Shaping a nanobody against ketosteroid isomerase

An aspartate sits on a helix near the end of our target, a ketosteroid isomerase from a Deltaproteobacteria bacterium, and the starting nanobody meets it with a pair of arginines. All structures and outcomes here come from computer prediction, and real binding may differ.

The target: MRATHGSIDPGDPWMKTVKEATPTPAQPAQHAGLSSFRLMSTGKKEEWIALFAEDCLFEDPVGVSPLDPAGKGHRKSGLAAFWEKSIGLGKMTVECRKAKPRGKECAFLVDSKNEVAGYPPLEVEAIVIYRVNDAGKIISVRAFWEYDTSVQSTLPV

The starting nanobody: DVQLVESGGGLVQPGGSLRLSCAASGDISRINVMGWYRQAPGKQRELVATILNGVSPDYADSVKGRFTISRDNAKNTVYLQMNSLRPEDTAVYYCNAKRYTSSNEVYDYWGQGTLVTVSS

Predicted starting complex, target first:
């Protein structure tokens, strides 16, 4: 349908109430995951952390890894450190090839690329599962990939 | 198999500097984490610094601001620049490399160590 006419007054009490009644996304986990990828790709660290519930568990990758030696995952309080030691190293790009949403859960197939000055790009292909709570906040991220087969490791050929 | 060879240890006065080197060779294509540990006489080996993917450093609190870990990709060599050295930094320094496998396992490789002595 075609747009009708000019702007609505944002100071109108009725208009404020209408804006506050924004509907919940039909696929809230897909929405959260795509938001996460966009915020990583635009370097928005604090907005990215704000997507997560206080009781979240973030696993990237799942299992023992350099940033998770015990393999127990990261709580919300650990996400700032995770960002600085991975996502924030350079210019991150996360592209979603497929998404298979089921409401409060969504499985993604993603390609990430981190361009770090003086190094070959750090590239990862991953399957990632997002889960959200009733408020649409992320409670679980499980990313499946492996350092052993990561392309463009830190050791040049 | 992975071989690690440390160099650069020695005797230095308090406040001085040293640069340790660790040259990696062999099957190094799957090594994503390298680092330095140290062991003083009568003490347990402790982490000093690590570097993930050659670009993501991490440090023990006792050395933050004084030590810098870095990597030269062309030489497959990891460095530890140690500034403002103190007597308590005296230890044998060991290079370490880790391989995190797809089977959820961690393999460690160690060098033979290089001695750093900080004393007047």
């Amino acid at each position: 349908m075609r747009a009708t006419h000019g702007s609505i007054d944002p100071g109108d009490p009725w208009m404020k109430t209408v804006k506050e009644a924004t509907p919940t996304p039909a696929q809230p986990a897909q929405h959260a995951g795509l938001s996460s990828f966009r915020l990583m790709s635009t370097g928005k660290k604090e907005e990215w952390i704000a997507l997560f519930a206080e009781d979240c568990l973030f696993e990237d990758p799942v299992g023992v890894s350099p940033l998770d030696p015990a393999g127990k995952g990261h709580r919300k309080s650990g996400l700032a450190a995770f960002w600085e030691k991975s996502i924030g190293l350079g210019k991150m790009t996360v592209e979603c090839r497929k998404a298979k949403p089921r409401g409060k859960e969504c499985a993604f197939l993603v390609d990430s690329k981190n361009e770090v000055a003086g190094y070959p790009p750090l590239e990862v292909e991953a399957i990632v599962i997002y889960r959200v709570n009733d408020a649409g906040k992320i409670i679980s991220v499980r990313a499946f990939w492996e350092y052993d087969t990561s392309v463009q490791s830190t050791l040049p050929v | 198999d992975v071989q690690l060879v440390e160099s650069g240890g020695g005797l230095v006065q308090p406040g001085g500097s040293l640069r340790l080197s660790c040259a990696a060779s062999g099957d190094i294509s799957r090594i994503n984490v390298m680092g330095w540990y140290r062991q003083a006489p009568g003490k347990q080996r402790e982490l000093v610094a690590t570097i993930l993917n050659g670009v993501s450093p991490d440090y023990a609190d006792s050395v933050k601001g004084r030590f810098t870990i870095s990597r030269d990709n062309a030489k497959n060599t990891v460095y530890l620049q140690m500034n403002s050295l103190r007597p308590e930094d005296t230890a044998v320094y060991y290079c370490n490399a880790k391989r995190y496998t797809s089977s959820n396992e961690v393999y460690d490789y160690w060098g033979q160590g290089t001695l750093v002595t900080v004393s007047s």

Numbering is sequential along each chain, with no antibody scheme. The aspartate is the target's D148, salt-bridged to the binder's R30 and R99. The binder's CDR2 loop lies against a largely hydrophobic surface including L89, Y119 and Y147, while CDR3 follows the target loop from G63 to P66. Each design mutates the best design so far.

For this binder, I31F, L52N and V106I together are predicted to hinder binding badly. Originally, I31 grazes the target's T154, L52 rests on P66, L67 and Y147, and V106 meets V64. A polar asparagine may suit L52's greasy surroundings poorly, but the variant has no reliable pose to confirm that.

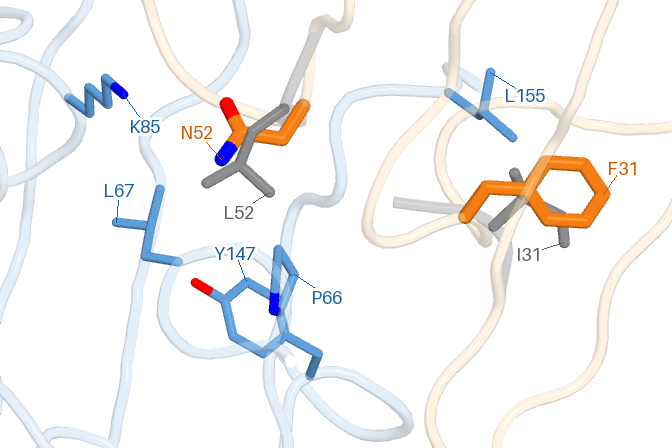
L52N and I31F overlaid on the earlier pose near P66, L67 and Y147, with old side chains gray, new ones orange and target residues blue. In every panel, a dashed line is a polar contact in that particular model; some don't hold up in repeat predictions, and the text doesn't count them.

Against the target, the N53F and G54A variant is predicted to perform better than the start. In CDR2, N53 only brushes the target, whereas F53 settles against L122, Y147 and Q152. A54 keeps the backbone hydrogen bond to the target's Y119 and adds side-by-side contact with it. Both plausibly bury more nonpolar surface, and both are carried forward.

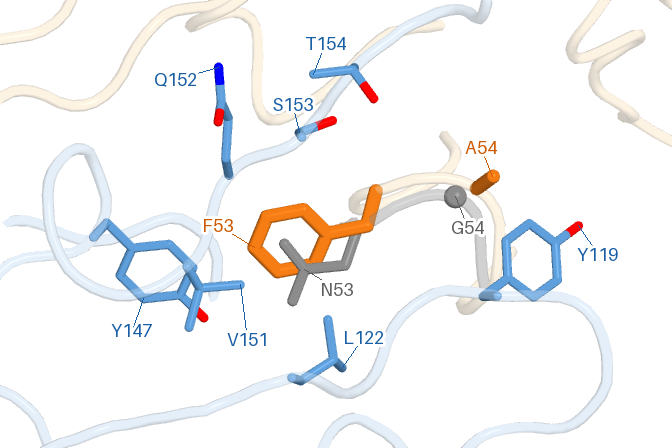
N53F and G54A beside the target's Y119, L122, Y147 and Q152.

With A54G and S56G, the binder's modelled hold loosens. Position 54 loses steady contact with the target, and position 56 now hardly reaches L89. Glycines offer less surface and may make CDR2 floppier.

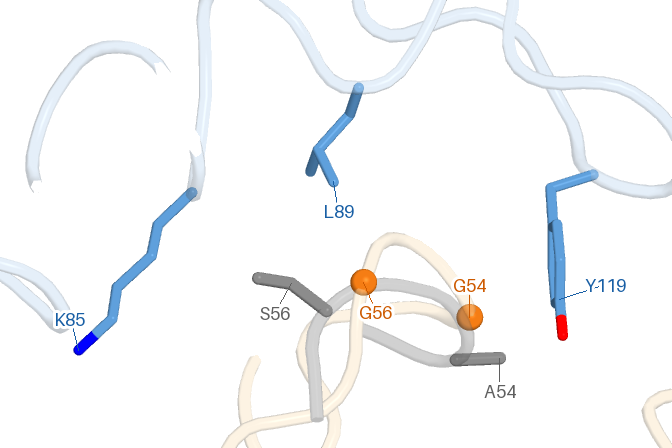
A54G and S56G near the target's K85, L89 and Y119.

R30M with V106N is expected to hinder binding severely, and yields no trustworthy pose. R30, in CDR1, makes both a salt bridge to the target's D148 and a hydrogen bond to its backbone, which methionine's side chain cannot replace. V106 only skims V64, so the arginine is the likelier loss.

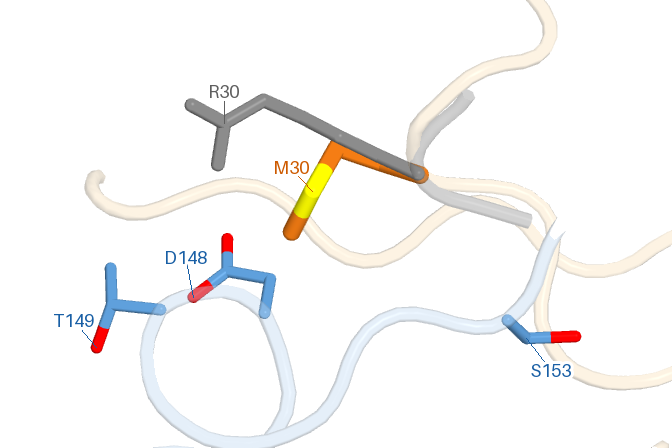
R30M overlaid on the earlier pose by the target's D148.

The N32D, A54G and S56G variant performs far worse than the best design so far in the prediction, with no dependable pose. The glycines alone cost less, which implicates N32D, at least in their company. N32 lightly touches the target's Y147 and S153, and a negative charge there may be repelled by nearby D148.

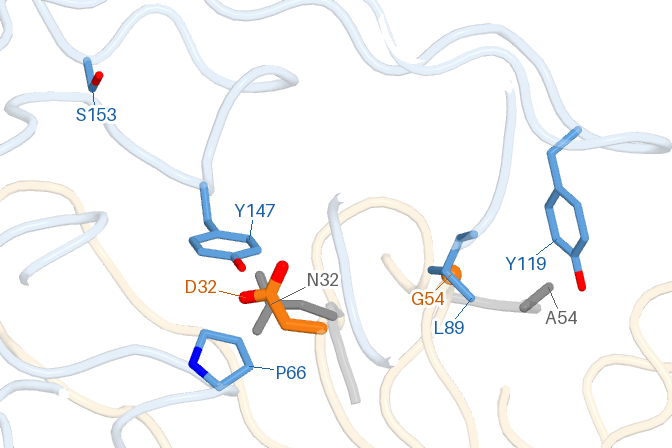
N32D and A54G with the target's Y119, Y147 and S153.

With F53Y and V55M, the predicted hold is about unchanged. Y53 keeps the target's L122 but loses Y147 and Q152, and M55 keeps L89 but loses V116 and Y119. The thinner contacts don't explain the even result, and neither mutation is kept.

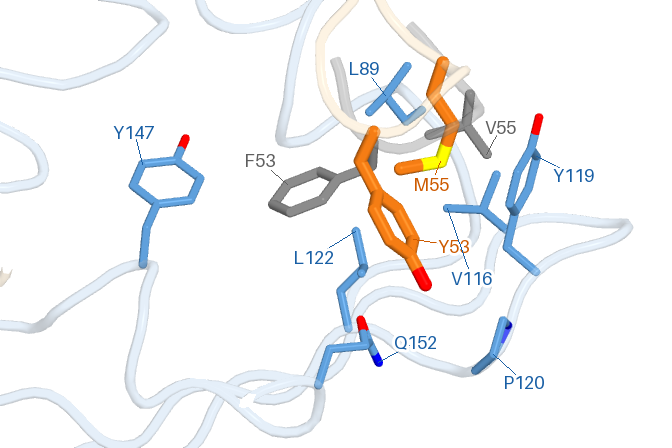
F53Y and V55M among the target's L89, V116, Y119 and L122.

A54G with N104E is predicted to hinder binding. G54 merely skims the target's L89, V116 and Y119. In CDR3, N104 hydrogen-bonds to the backbone of the target's V64, while E104 only touches G63. Glutamate's side chain cannot donate a hydrogen bond, which may add to the cost.

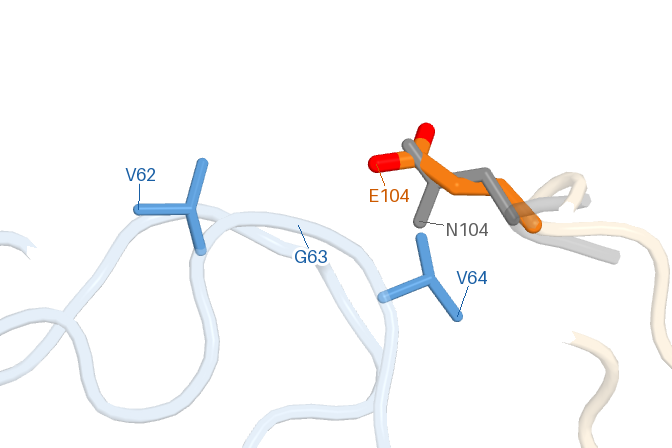
N104E beside the target's G63 and V64.

The F53I, D58E and Y100Q variant is expected to perform far worse, and finds no convincing pose. It removes the F53 ring from the target's L122 and Y147, lengthens the acid that pairs with K85, and takes the Y100 ring off V64, S65 and P66. Any of these could be responsible.

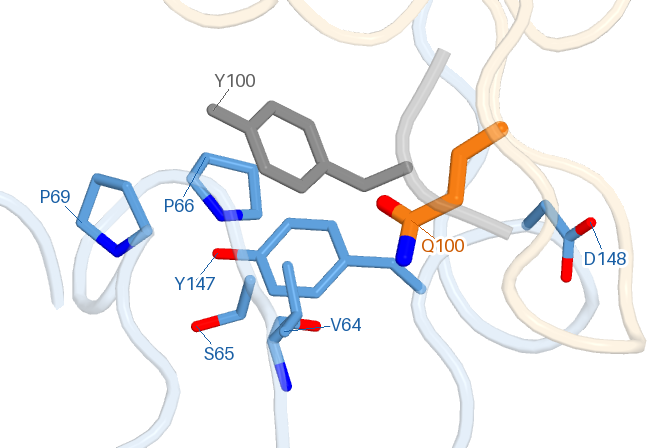
Y100Q overlaid on the earlier pose at the target's V64, S65 and P66.

With N32L and A54G, the computed hold loosens. L32 gains contact with the target's P66 and Y147, and V106 closes on V64. But the binder shifts, G54 leaves Y119, and R99 loses its salt bridge to D148. A local gain can evidently come with losses elsewhere.

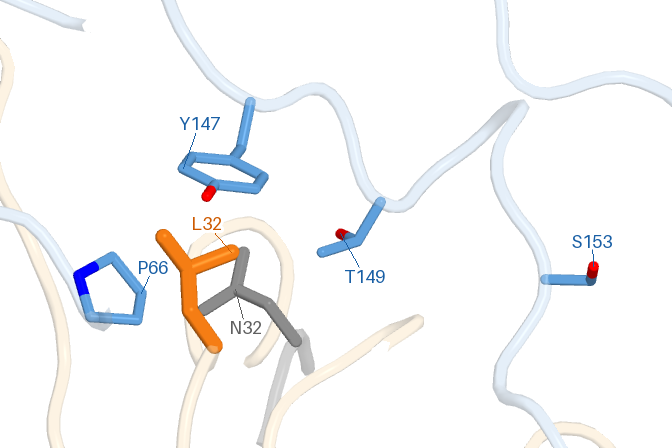
N32L near the target's P66 and Y147.

V33Y with S56P comes out roughly binding-neutral in the model. Y33 gives up valine's contact with the target's P66, and P56 scarcely reaches L89. Those contacts seem dispensable here, and the best design so far stands.

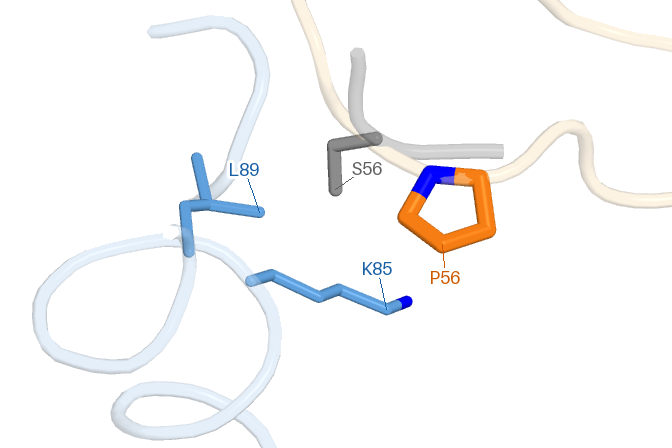
S56P next to the target's K85 and L89.

The A54G and N104S variant is predicted to perform worse. S104 still hydrogen-bonds to the target's V64 backbone, though it loses G63. G54 keeps its hydrogen bond to Y119 but no longer nestles against it. With both bonds intact, lost packing is a plausible cause.

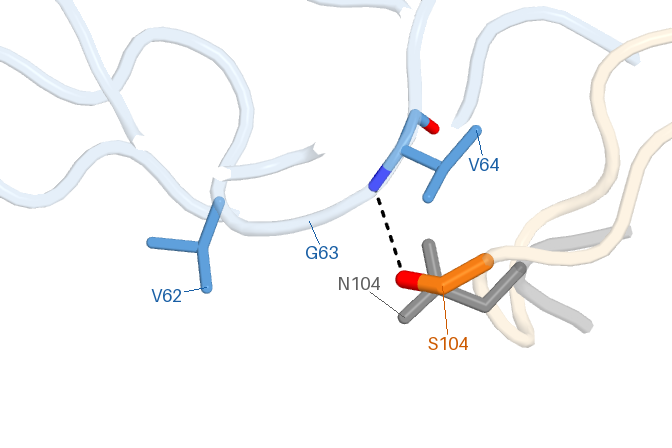
N104S beside the target's G63 and V64.

With N32V, L52P and S103T, the predicted hold tightens. V32 presses on the target's Y147, which asparagine only grazed. P52 keeps P66 while releasing L67, and position 103 has no steady contact before or after. The binder also shifts, bringing F53 onto the target's P120, A54 onto V116 and V55 onto L67. This closer CDR2 fit may explain the gain, though no single mutation can be credited. All three are carried forward.

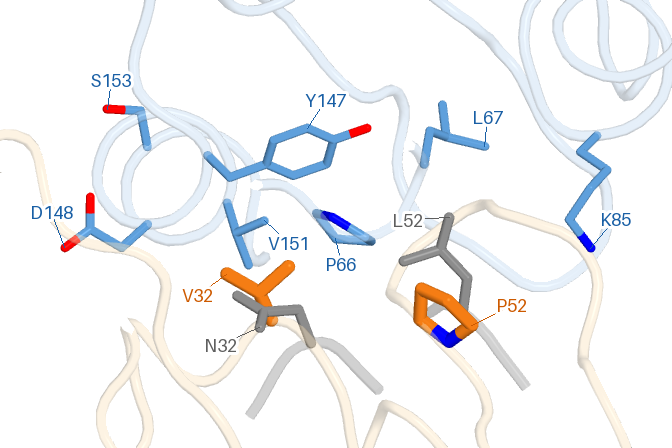
N32V and L52P by the target's P66, L67 and Y147.

V33T with S56A is expected to help binding. T33 eases away from the target's P66. A56 gives up some of serine's hydrogen bonding to K85, but keeps the backbone-to-backbone bond and lies against both K85 and L89. A methyl group may suit lysine's hydrocarbon stem and the neighboring leucine. Both mutations stay.

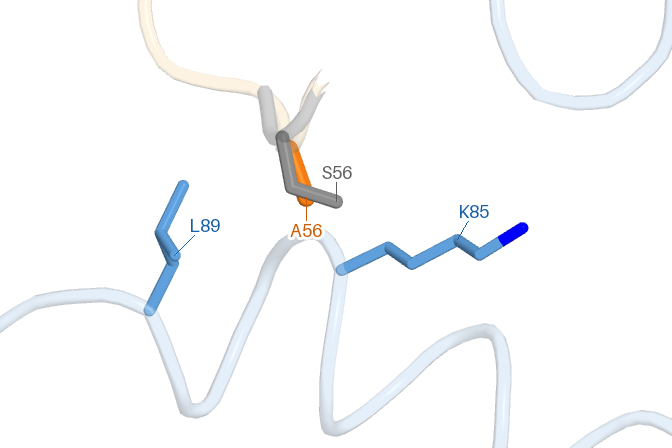
S56A against the target's K85 and L89.

The R30Y, A54F and N104M variant performs far worse in the prediction, leaving no credible pose. The mutations remove R30's bonds to the target's D148 and Q152, along with N104's bond to V64. They also put a large ring where alanine fits against V116 and L122, probably crowding that spot.

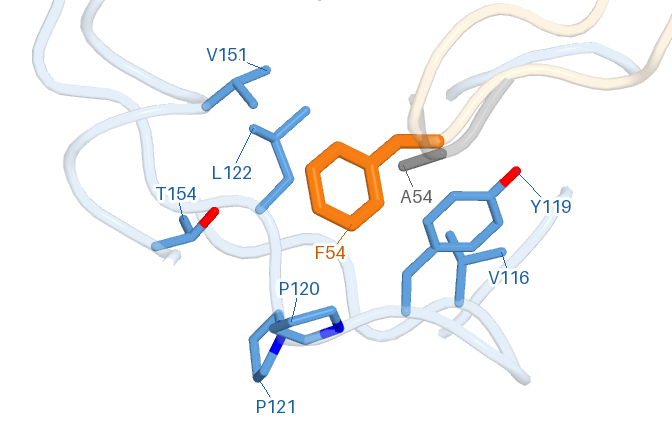
A54F overlaid on the earlier pose near the target's V116, Y119 and L122.

With F53G and A54G, the modelled hold loosens sharply. G53 keeps a backbone hydrogen bond to the target's Y147 but loses the ring's contacts with Y119, P120, L122 and V151, and G54 makes only glancing contacts. The binder shifts, and R30 lets go of D148 and Q152. New contacts from V32, P57 and Y100 apparently cannot compensate.

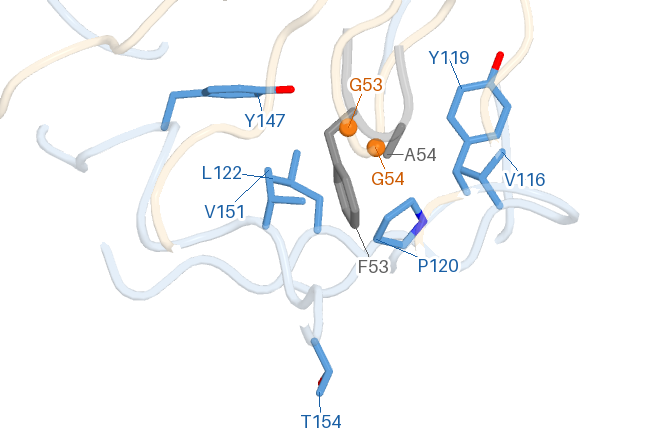
F53G and A54G facing the target's Y119, P120, L122 and V151.

The best design overall carries N32V, V33T, L52P, N53F, G54A, S56A and S103T. It has a confidently modelled interface and is predicted to bind far better than the start.

Its sequence: DVQLVESGGGLVQPGGSLRLSCAASGDISRIVTMGWYRQAPGKQRELVATIPFAVAPDYADSVKGRFTISRDNAKNTVYLQMNSLRPEDTAVYYCNAKRYTSTNEVYDYWGQGTLVTVSS

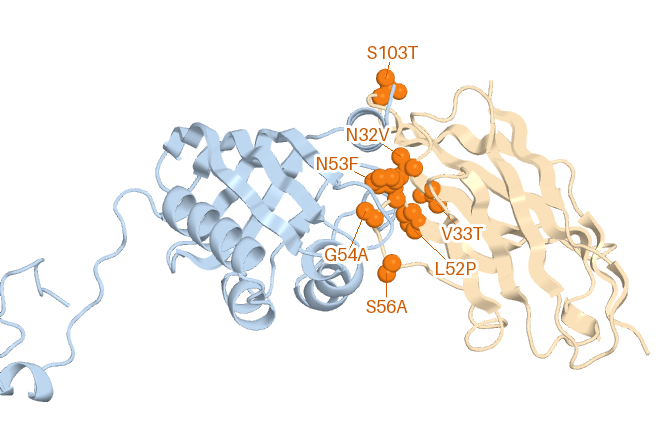
The final complex, with the target pale blue, the binder pale orange and side chains that differ from the start as orange spheres.

For this target, the predictions favor a snug, nonpolar CDR2: an aromatic ring at binder position 53 against the target's Y119, P120, L122 and V151, alanine at 54 by V116, and alanine at 56 by K85 and L89. Valine at 32 suits the target's Y147, and proline at 52 suits P66. They also favor keeping the binder's R30 and R99 paired with D148, Y100 over V64 to P66, and N104 bonded to the V64 backbone.

Since the mutations always come in groups, the warnings are inferences too. Avoid glycine or a bulky ring at binder position 54, a negative charge at 32, and the loss of either the ring at 53 or the arginine at 30.